The starting design was a helical minibinder of 74 residues, modelled against CIC11C00000002509 from [Candida] intermedia, whose sequence here may represent a single domain. All structures and binding effects were computed, and none was measured by experiment.

Target sequence: MDAASVRVNSTTLREFAGRIVRVVGKVESFDGASELARLNAGGPVDVLVPPGSHLEEGKIYEIIGKASVSDFKINAYSMLEVSDNTNLDVANKLATYVQKVPELFYST

Starting design: MEKPKTFSELLKEFIKWIRKSKFKPETLKPAKRLIKIIEEEISPGEEELARVLIREPIKNSSRLLKKLEKKKKR

Predicted structure:
């Protein structure tokens, strides 16, 4: 687990524009022409995948990437498919609670 | 994790993690704050969330502890 990345969800992502972020979400759509995935992580999150990569609709991924300062899309470095049984409510709440104790979860 | 640990067992693991830092203030203070959040804000039906909150610092421990120690020494 990479302590340099900040766990975010749809509601916390904007605070961390310019940072390396980590999001867990379910893929709602993927457009191969634009290389853009839309995930649900407590709301919509847009992810740009590396060229030649794709994300499968309906699957849950842990995405690590850089949050864009201009449009808040995540430019993904890492895309890990996780179990379909992953508890998205826990993942979304985790992203919120880590902001209350940042010293234990990420570099400020 | 198919065998859930009790909250008491997870708390013991977290305390062991704090002891590896030798109870330094930069680790102890935020650790106490996290325990208070779990006790006051996380309902009994949200045990999975509490477990993840306690375990994640332990999994990240070498990197986070190193950064906390370096930041204080500078």
């Amino acid at each position: 687990m990479d302590a340099a990345s900040v766990r975010v969800n749809s509601t916390t992502l904007r605070e961390f524009a310019g940072r390396i972020v980590r999001v867990v979400g379910k893929v709602e759509s993927f457009d191969g022409a634009s290389e853009l995935a839309r995930l649900n992580a407590g709301g919509p999150v847009d992810v740009l995948v590396p060229p030649g990569s794709h994300l499968e609709e309906g699957k849950i991924y842990e995405i690590i990437g850089k949050a864009s300062v201009s449009d808040f899309k995540i430019n993904a470095y890492s895309m890990l498919e996780v179990s379909d049984n992953t508890n998205l409510d826990v993942a979304n709440k985790l992203a919120t609670y880590v902001q209350k104790v940042p010293e234990l979860f990420y570099s400020t | 994790m198919e065998k859930p640990k009790t909250f008491s067992e997870l708390l013991k693991e977290f305390i062991k993690w704090i002891r590896k830092s030798k109870f330094k203030p930069e680790t102890l203070k935020p650790a106490k704050r996290l325990i208070k959040i779990i006790e006051e804000e996380i309902s009994p039906g949200e045990e999975e969330l509490a477990r993840v909150l306690i375990r994640e610092p332990i999994k990240n421990s070498s990197r986070l502890l190193k950064k906390l120690e370096k930041k204080k020494k500078r």

The binder laid its second and third helices against a mostly helical stretch of the target. Helix 2 brought Pro30, Leu34 and Ile37 to the target surface between Tyr97 and Phe105, while helix 3 used Leu49, Val52, Leu53 and Pro57 to cover target Val90, Leu94, Tyr97, Leu104 and Phe105. Around this nonpolar patch, binder Arg33, Glu41, Glu46, Glu56 and Arg63 formed salt bridges with target Glu103, Lys100, Lys93, Arg7 and Asp2, respectively. A script chose the replacements, applying each set to the best sequence so far, called the working design.

Trial 1, Glu48→Ala + Asn60→Pro + Leu64→Glu, gave a large predicted loss. All three sites lay in helix 3, where Glu48 had hydrogen-bonded to target Asn87 and rested against Val90, while the other two only grazed the target. The variant could not be placed reliably. Losing the hydrogen bond or disturbing the helix with proline may have been responsible.

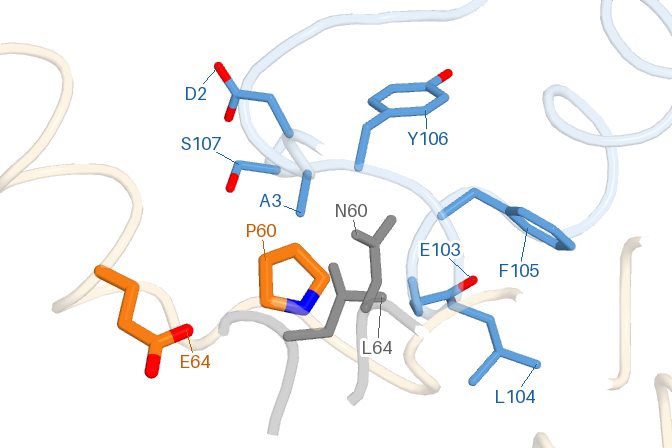
Asn60→Pro + Leu64→Glu overlaid on the earlier pose near target Asp2, Ala3 and Glu103 to Ser107, with old side chains gray, new ones orange and target residues blue. Here and below, any dashes link polar atoms that lie close in one sampled model; the text goes by what most predictions agree on, which may be fewer bonds.

In trial 2, Glu41→Thr + Glu46→Ile + Pro57→Met ranked far lower than the working design. The glutamates had paired with target Lys100 and Lys93, and Pro57 had fitted against target Leu104 and Phe105. No dependable binding mode emerged, perhaps because two salt bridges were removed or because methionine needed more room.

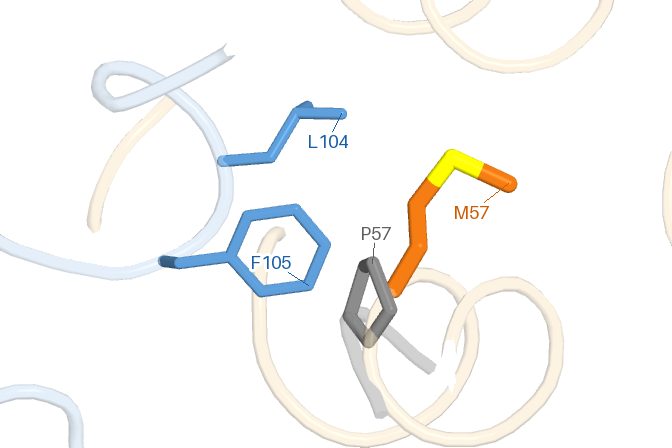
Pro57→Met beside target Leu104 and Phe105.

Trial 3 introduced Leu49→Glu + Val52→Asn + Arg63→Asp, and predicted affinity decreased sharply. Leu49 and Val52 had both covered target Leu94, a poor partner for polar groups, and Arg63 had attracted target Asp2, which aspartate would repel. Either mismatch could explain why the variant had no well-defined position.

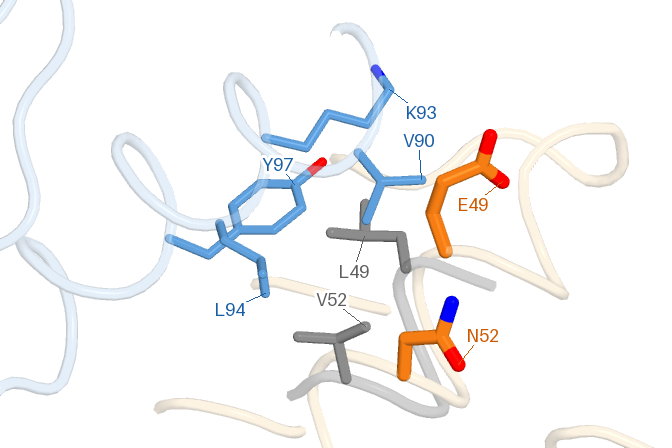
Leu49→Glu + Val52→Asn with target Val90, Lys93, Leu94 and Tyr97.

Trial 4, Glu48→Tyr + Glu56→Gln + Lys67→Arg, produced a much poorer predicted binder. Its placement was uncertain, but neutral glutamine could not preserve the salt bridge to target Arg7, and tyrosine may have fitted badly beside target Asn87. Lys67 had made no lasting contact.

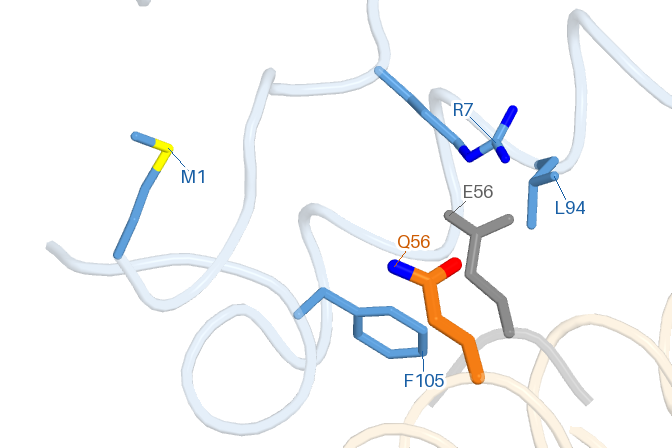
Glu56→Gln among target Met1, Arg7, Leu94 and Phe105.

In trial 5, Ile42→Gly + Glu46→Asn + Lys67→Leu was far inferior by the score. In the loop between helices 2 and 3, Ile42 had brushed target Tyr97 and Glu46 had paired with target Lys93. A looser loop or the missing charge might account for the lack of a reliable complex.

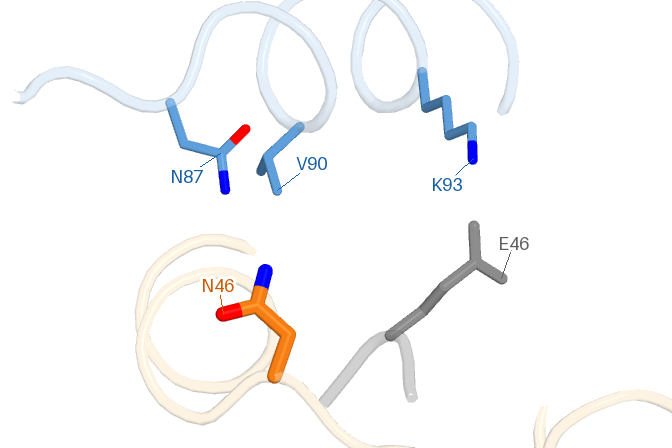
Glu46→Asn overlaid on the earlier pose near target Asn87, Val90 and Lys93.

Trial 6, Pro30→Leu + Ala31→Tyr, brought a predicted gain and became the working design. In helix 2, Leu30 kept proline's contacts with target Glu103 and Leu104 and also reached Val101. Tyr31 lay against target Leu104, which alanine had scarcely reached. Binder Glu41 gained a backbone hydrogen bond with target Tyr97, although binder Trp17 left Leu104 and Arg33 lost its salt bridge. Fuller coverage of the nonpolar surface probably outweighed those losses, but neither replacement was tested alone.

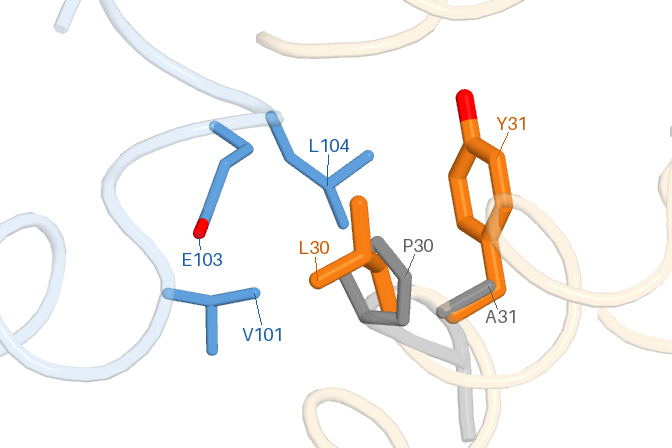
Pro30→Leu + Ala31→Tyr beside target Val101, Glu103 and Leu104.

With Glu46→Gly + Leu53→Pro in trial 7, predicted affinity decreased greatly. Leu53 had sat centrally against target Leu94 and Tyr97, and the variant could not be positioned with confidence. Proline, which lacks a backbone amide hydrogen, may have distorted helix 3, while glycine removed the charge facing target Lys93.

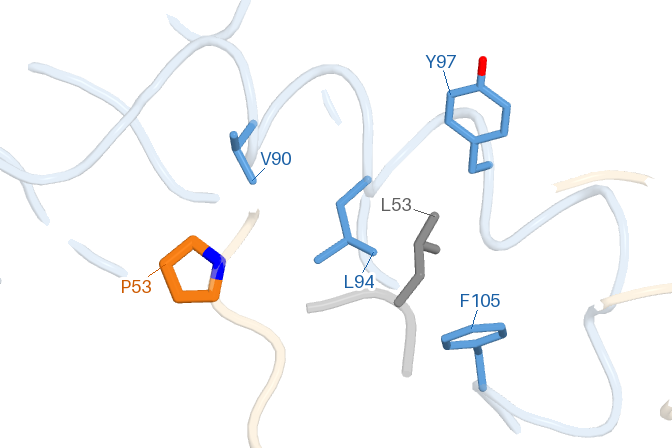
Leu53→Pro overlaid on the earlier pose with target Val90, Leu94, Tyr97 and Phe105.

Trial 8, Lys29→Ala + Gly45→Asn + Pro57→Ala, ranked higher, and all three replacements were carried forward. Positions 29 and 45 had no persistent target contact before or after. Ala57 stayed against target Phe105 but no longer met Leu104, binder Glu56 gained contact with target Leu94, and binder Leu64 withdrew from Phe105. These contacts did not clearly explain the gain, though alanine may have allowed a more regular helix 3.

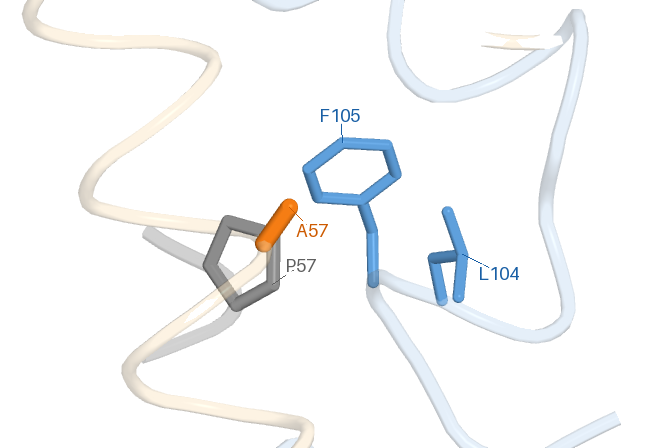
Pro57→Ala next to target Leu104 and Phe105.

Trial 9, Leu30→Pro + Tyr31→Ala + Ala57→Pro, yielded a poorer predicted binder. Restoring these starting residues recovered the salt bridge from Arg33 to target Glu103, but position 30 lost target Val101, position 31 hardly reached target Leu104, and binder Glu41 lost its backbone hydrogen bond. The result supported the value of Leu30, Tyr31 and Ala57 as a group.

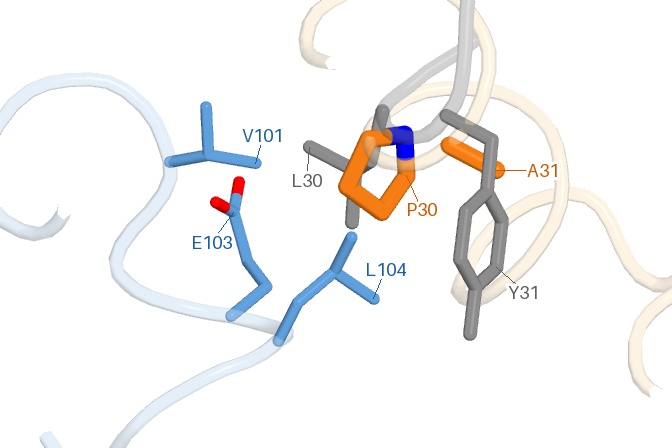
Leu30→Pro + Tyr31→Ala with target Val101, Glu103 and Leu104.

In trial 10, Glu41→Lys + Ile42→Gln led to a predicted loss. Lys41 still leaned on target Tyr97 but lacked both the backbone hydrogen bond to it and the salt bridge to target Lys100. Gln42 gave up isoleucine's contact with the same tyrosine. The site appeared to prefer an acid followed by a nonpolar residue.

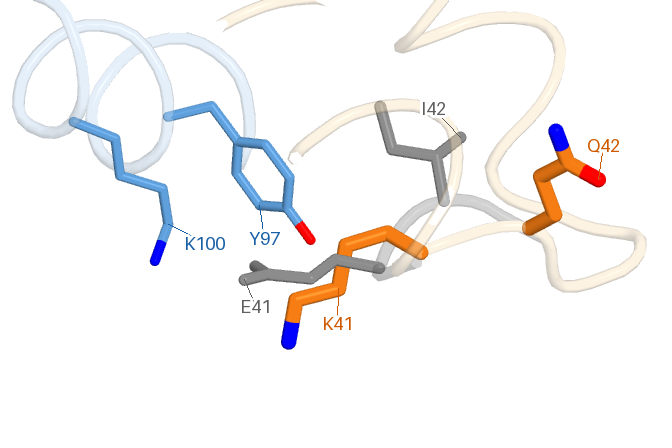
Glu41→Lys + Ile42→Gln near target Tyr97 and Lys100.

Trial 11, Ser21→Gln + Ile42→Val + Leu68→Ala, was superior by the score and became the working design. The smaller Val42 maintained contact with target Tyr97, while positions 21 and 68 stayed out of the interface. Binder Arg63 now met target Ala3 and hydrogen-bonded to the backbone of target Glu103, whereas binder Leu53 lost touch with target Phe105. The benefit may have been indirect and could not be assigned to one replacement.

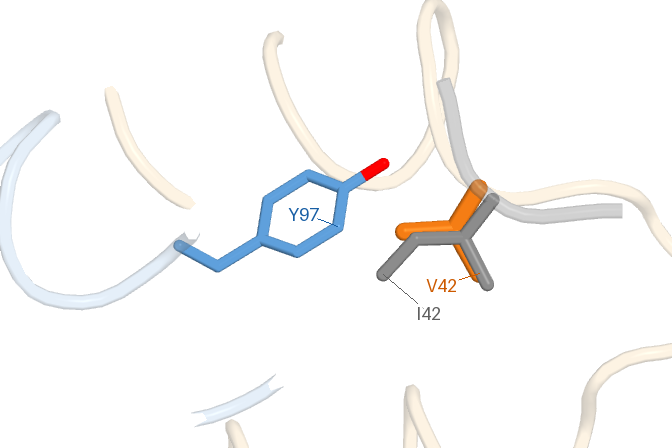
Ile42→Val beside target Tyr97.

Trial 12, Ile58→Arg + Lys67→Glu + Lys70→Arg, left predicted affinity essentially unchanged and was not retained. None of these positions engaged the target steadily in either form, which probably explained their tolerance of altered charge.

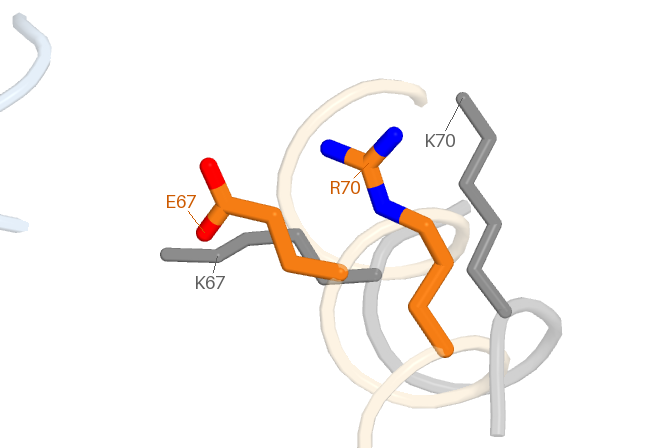
Lys67→Glu + Lys70→Arg, with no target residue near enough to draw.

In trial 13, Ile37→Val + Leu64→Val ranked about level with the working design, which was kept. Val37 preserved the contacts with target Tyr97 and Lys100, and position 64 still only skimmed target Glu103 and Leu104. Gains and losses of contact elsewhere apparently balanced.

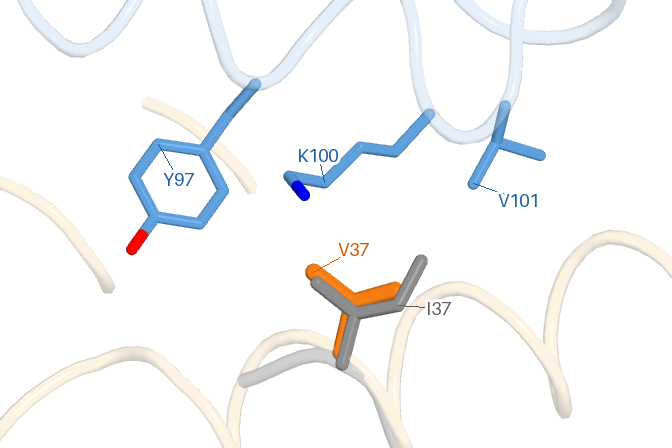
Ile37→Val with target Tyr97, Lys100 and Val101.

Trial 14, Ser62→Pro + Lys67→Glu, was comparable by the score and was not adopted. Neither site held a steady contact before or after. Helix 3 thus accepted a proline here, perhaps because it lay beyond most of the binding residues.

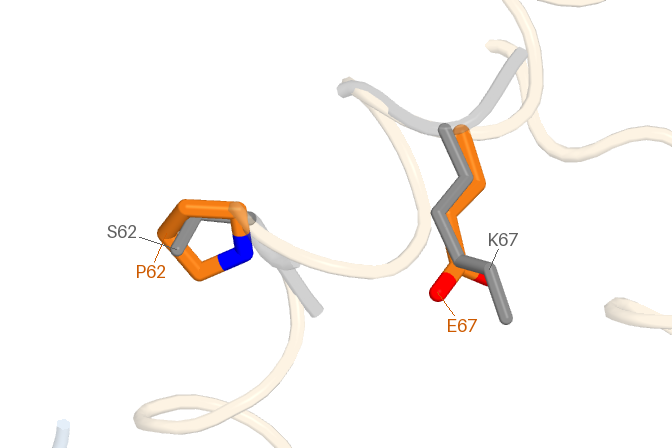
Ser62→Pro + Lys67→Glu, with no target residue within drawing range.

Trial 15 combined Glu56→Asp + Ala57→Leu + Arg63→Asn and ranked far lower. With no trustworthy arrangement of the complex, only the old contacts offered clues. Aspartate may have been too short to reach target Arg7, leucine too bulky beside target Phe105, or asparagine unable to span the distance to the backbone of target Glu103.

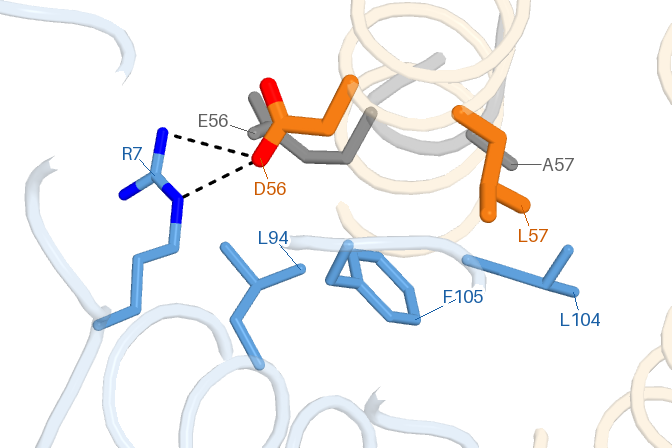
Glu56→Asp + Ala57→Leu among target Arg7, Leu94, Leu104 and Phe105.

In trial 16, Tyr31→Leu + Arg33→Gln + Glu56→Phe resulted in a large predicted loss. Leu31 still met target Leu104, and Gln33 kept the hydrogen bond to the backbone of target Lys100. Phe56 lay against target Arg7, Leu94 and Phe105 but could form no salt bridge, and binder Arg63 lost its hold on target Ala3 and Glu103. Since nonpolar contact largely survived, the missing polar interactions were a plausible cause.

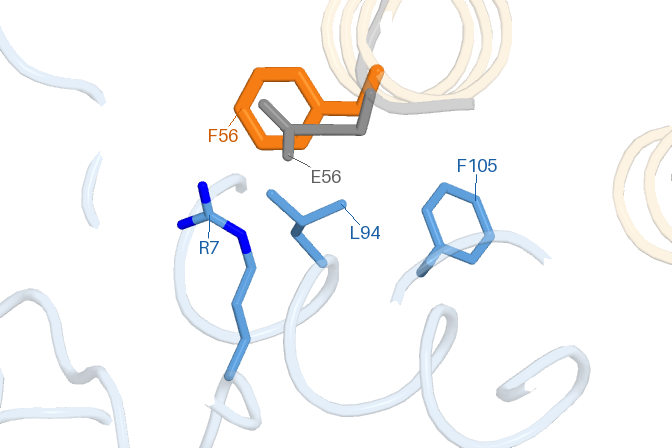
Glu56→Phe beside target Arg7, Leu94 and Phe105.

The design from trial 11 was the best overall, a far better predicted binder than the start, with a confidently modelled interface. It carried Ser21→Gln + Lys29→Ala + Pro30→Leu + Ala31→Tyr + Ile42→Val + Gly45→Asn + Pro57→Ala + Leu68→Ala.

Final design: MEKPKTFSELLKEFIKWIRKQKFKPETLALYKRLIKIIEEEVSPNEEELARVLIREAIKNSSRLLKKAEKKKKR

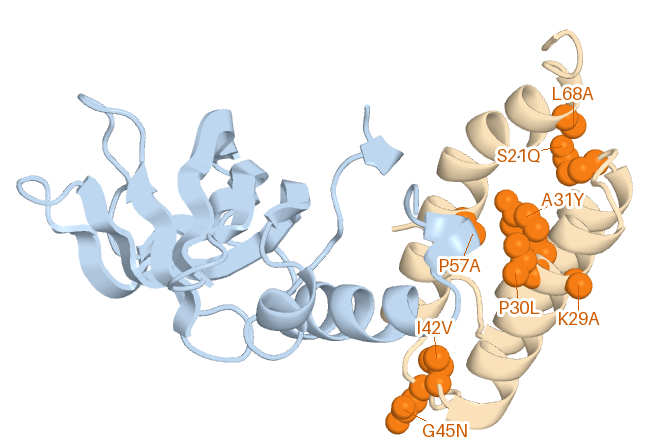
The whole final complex, with the target pale blue, the binder pale orange and side chains that differ from the start as orange spheres.

The predictions favored a binder that covered the target's nonpolar strip from Val90 to Phe105 with two helices. Binder Leu30, Tyr31 and Leu34 surrounded target Leu104, isoleucine or valine at positions 37 and 42 met target Tyr97, and binder Leu49, Val52 and Leu53 covered target Val90, Leu94 and Tyr97. A small alanine at 57 appeared to suit target Phe105. At the rim, the favored design kept glutamates at 41, 46 and 56 opposite target Lys100, Lys93 and Arg7, along with hydrogen bonds from binder Arg33, Glu48 and Arg63.

The predictions disfavored variants that replaced those glutamates, made positions 49 and 52 polar, enlarged position 57 to leucine or methionine, or put proline at 53 or 60. Because replacements always came in groups, each of these preferences remained an inference.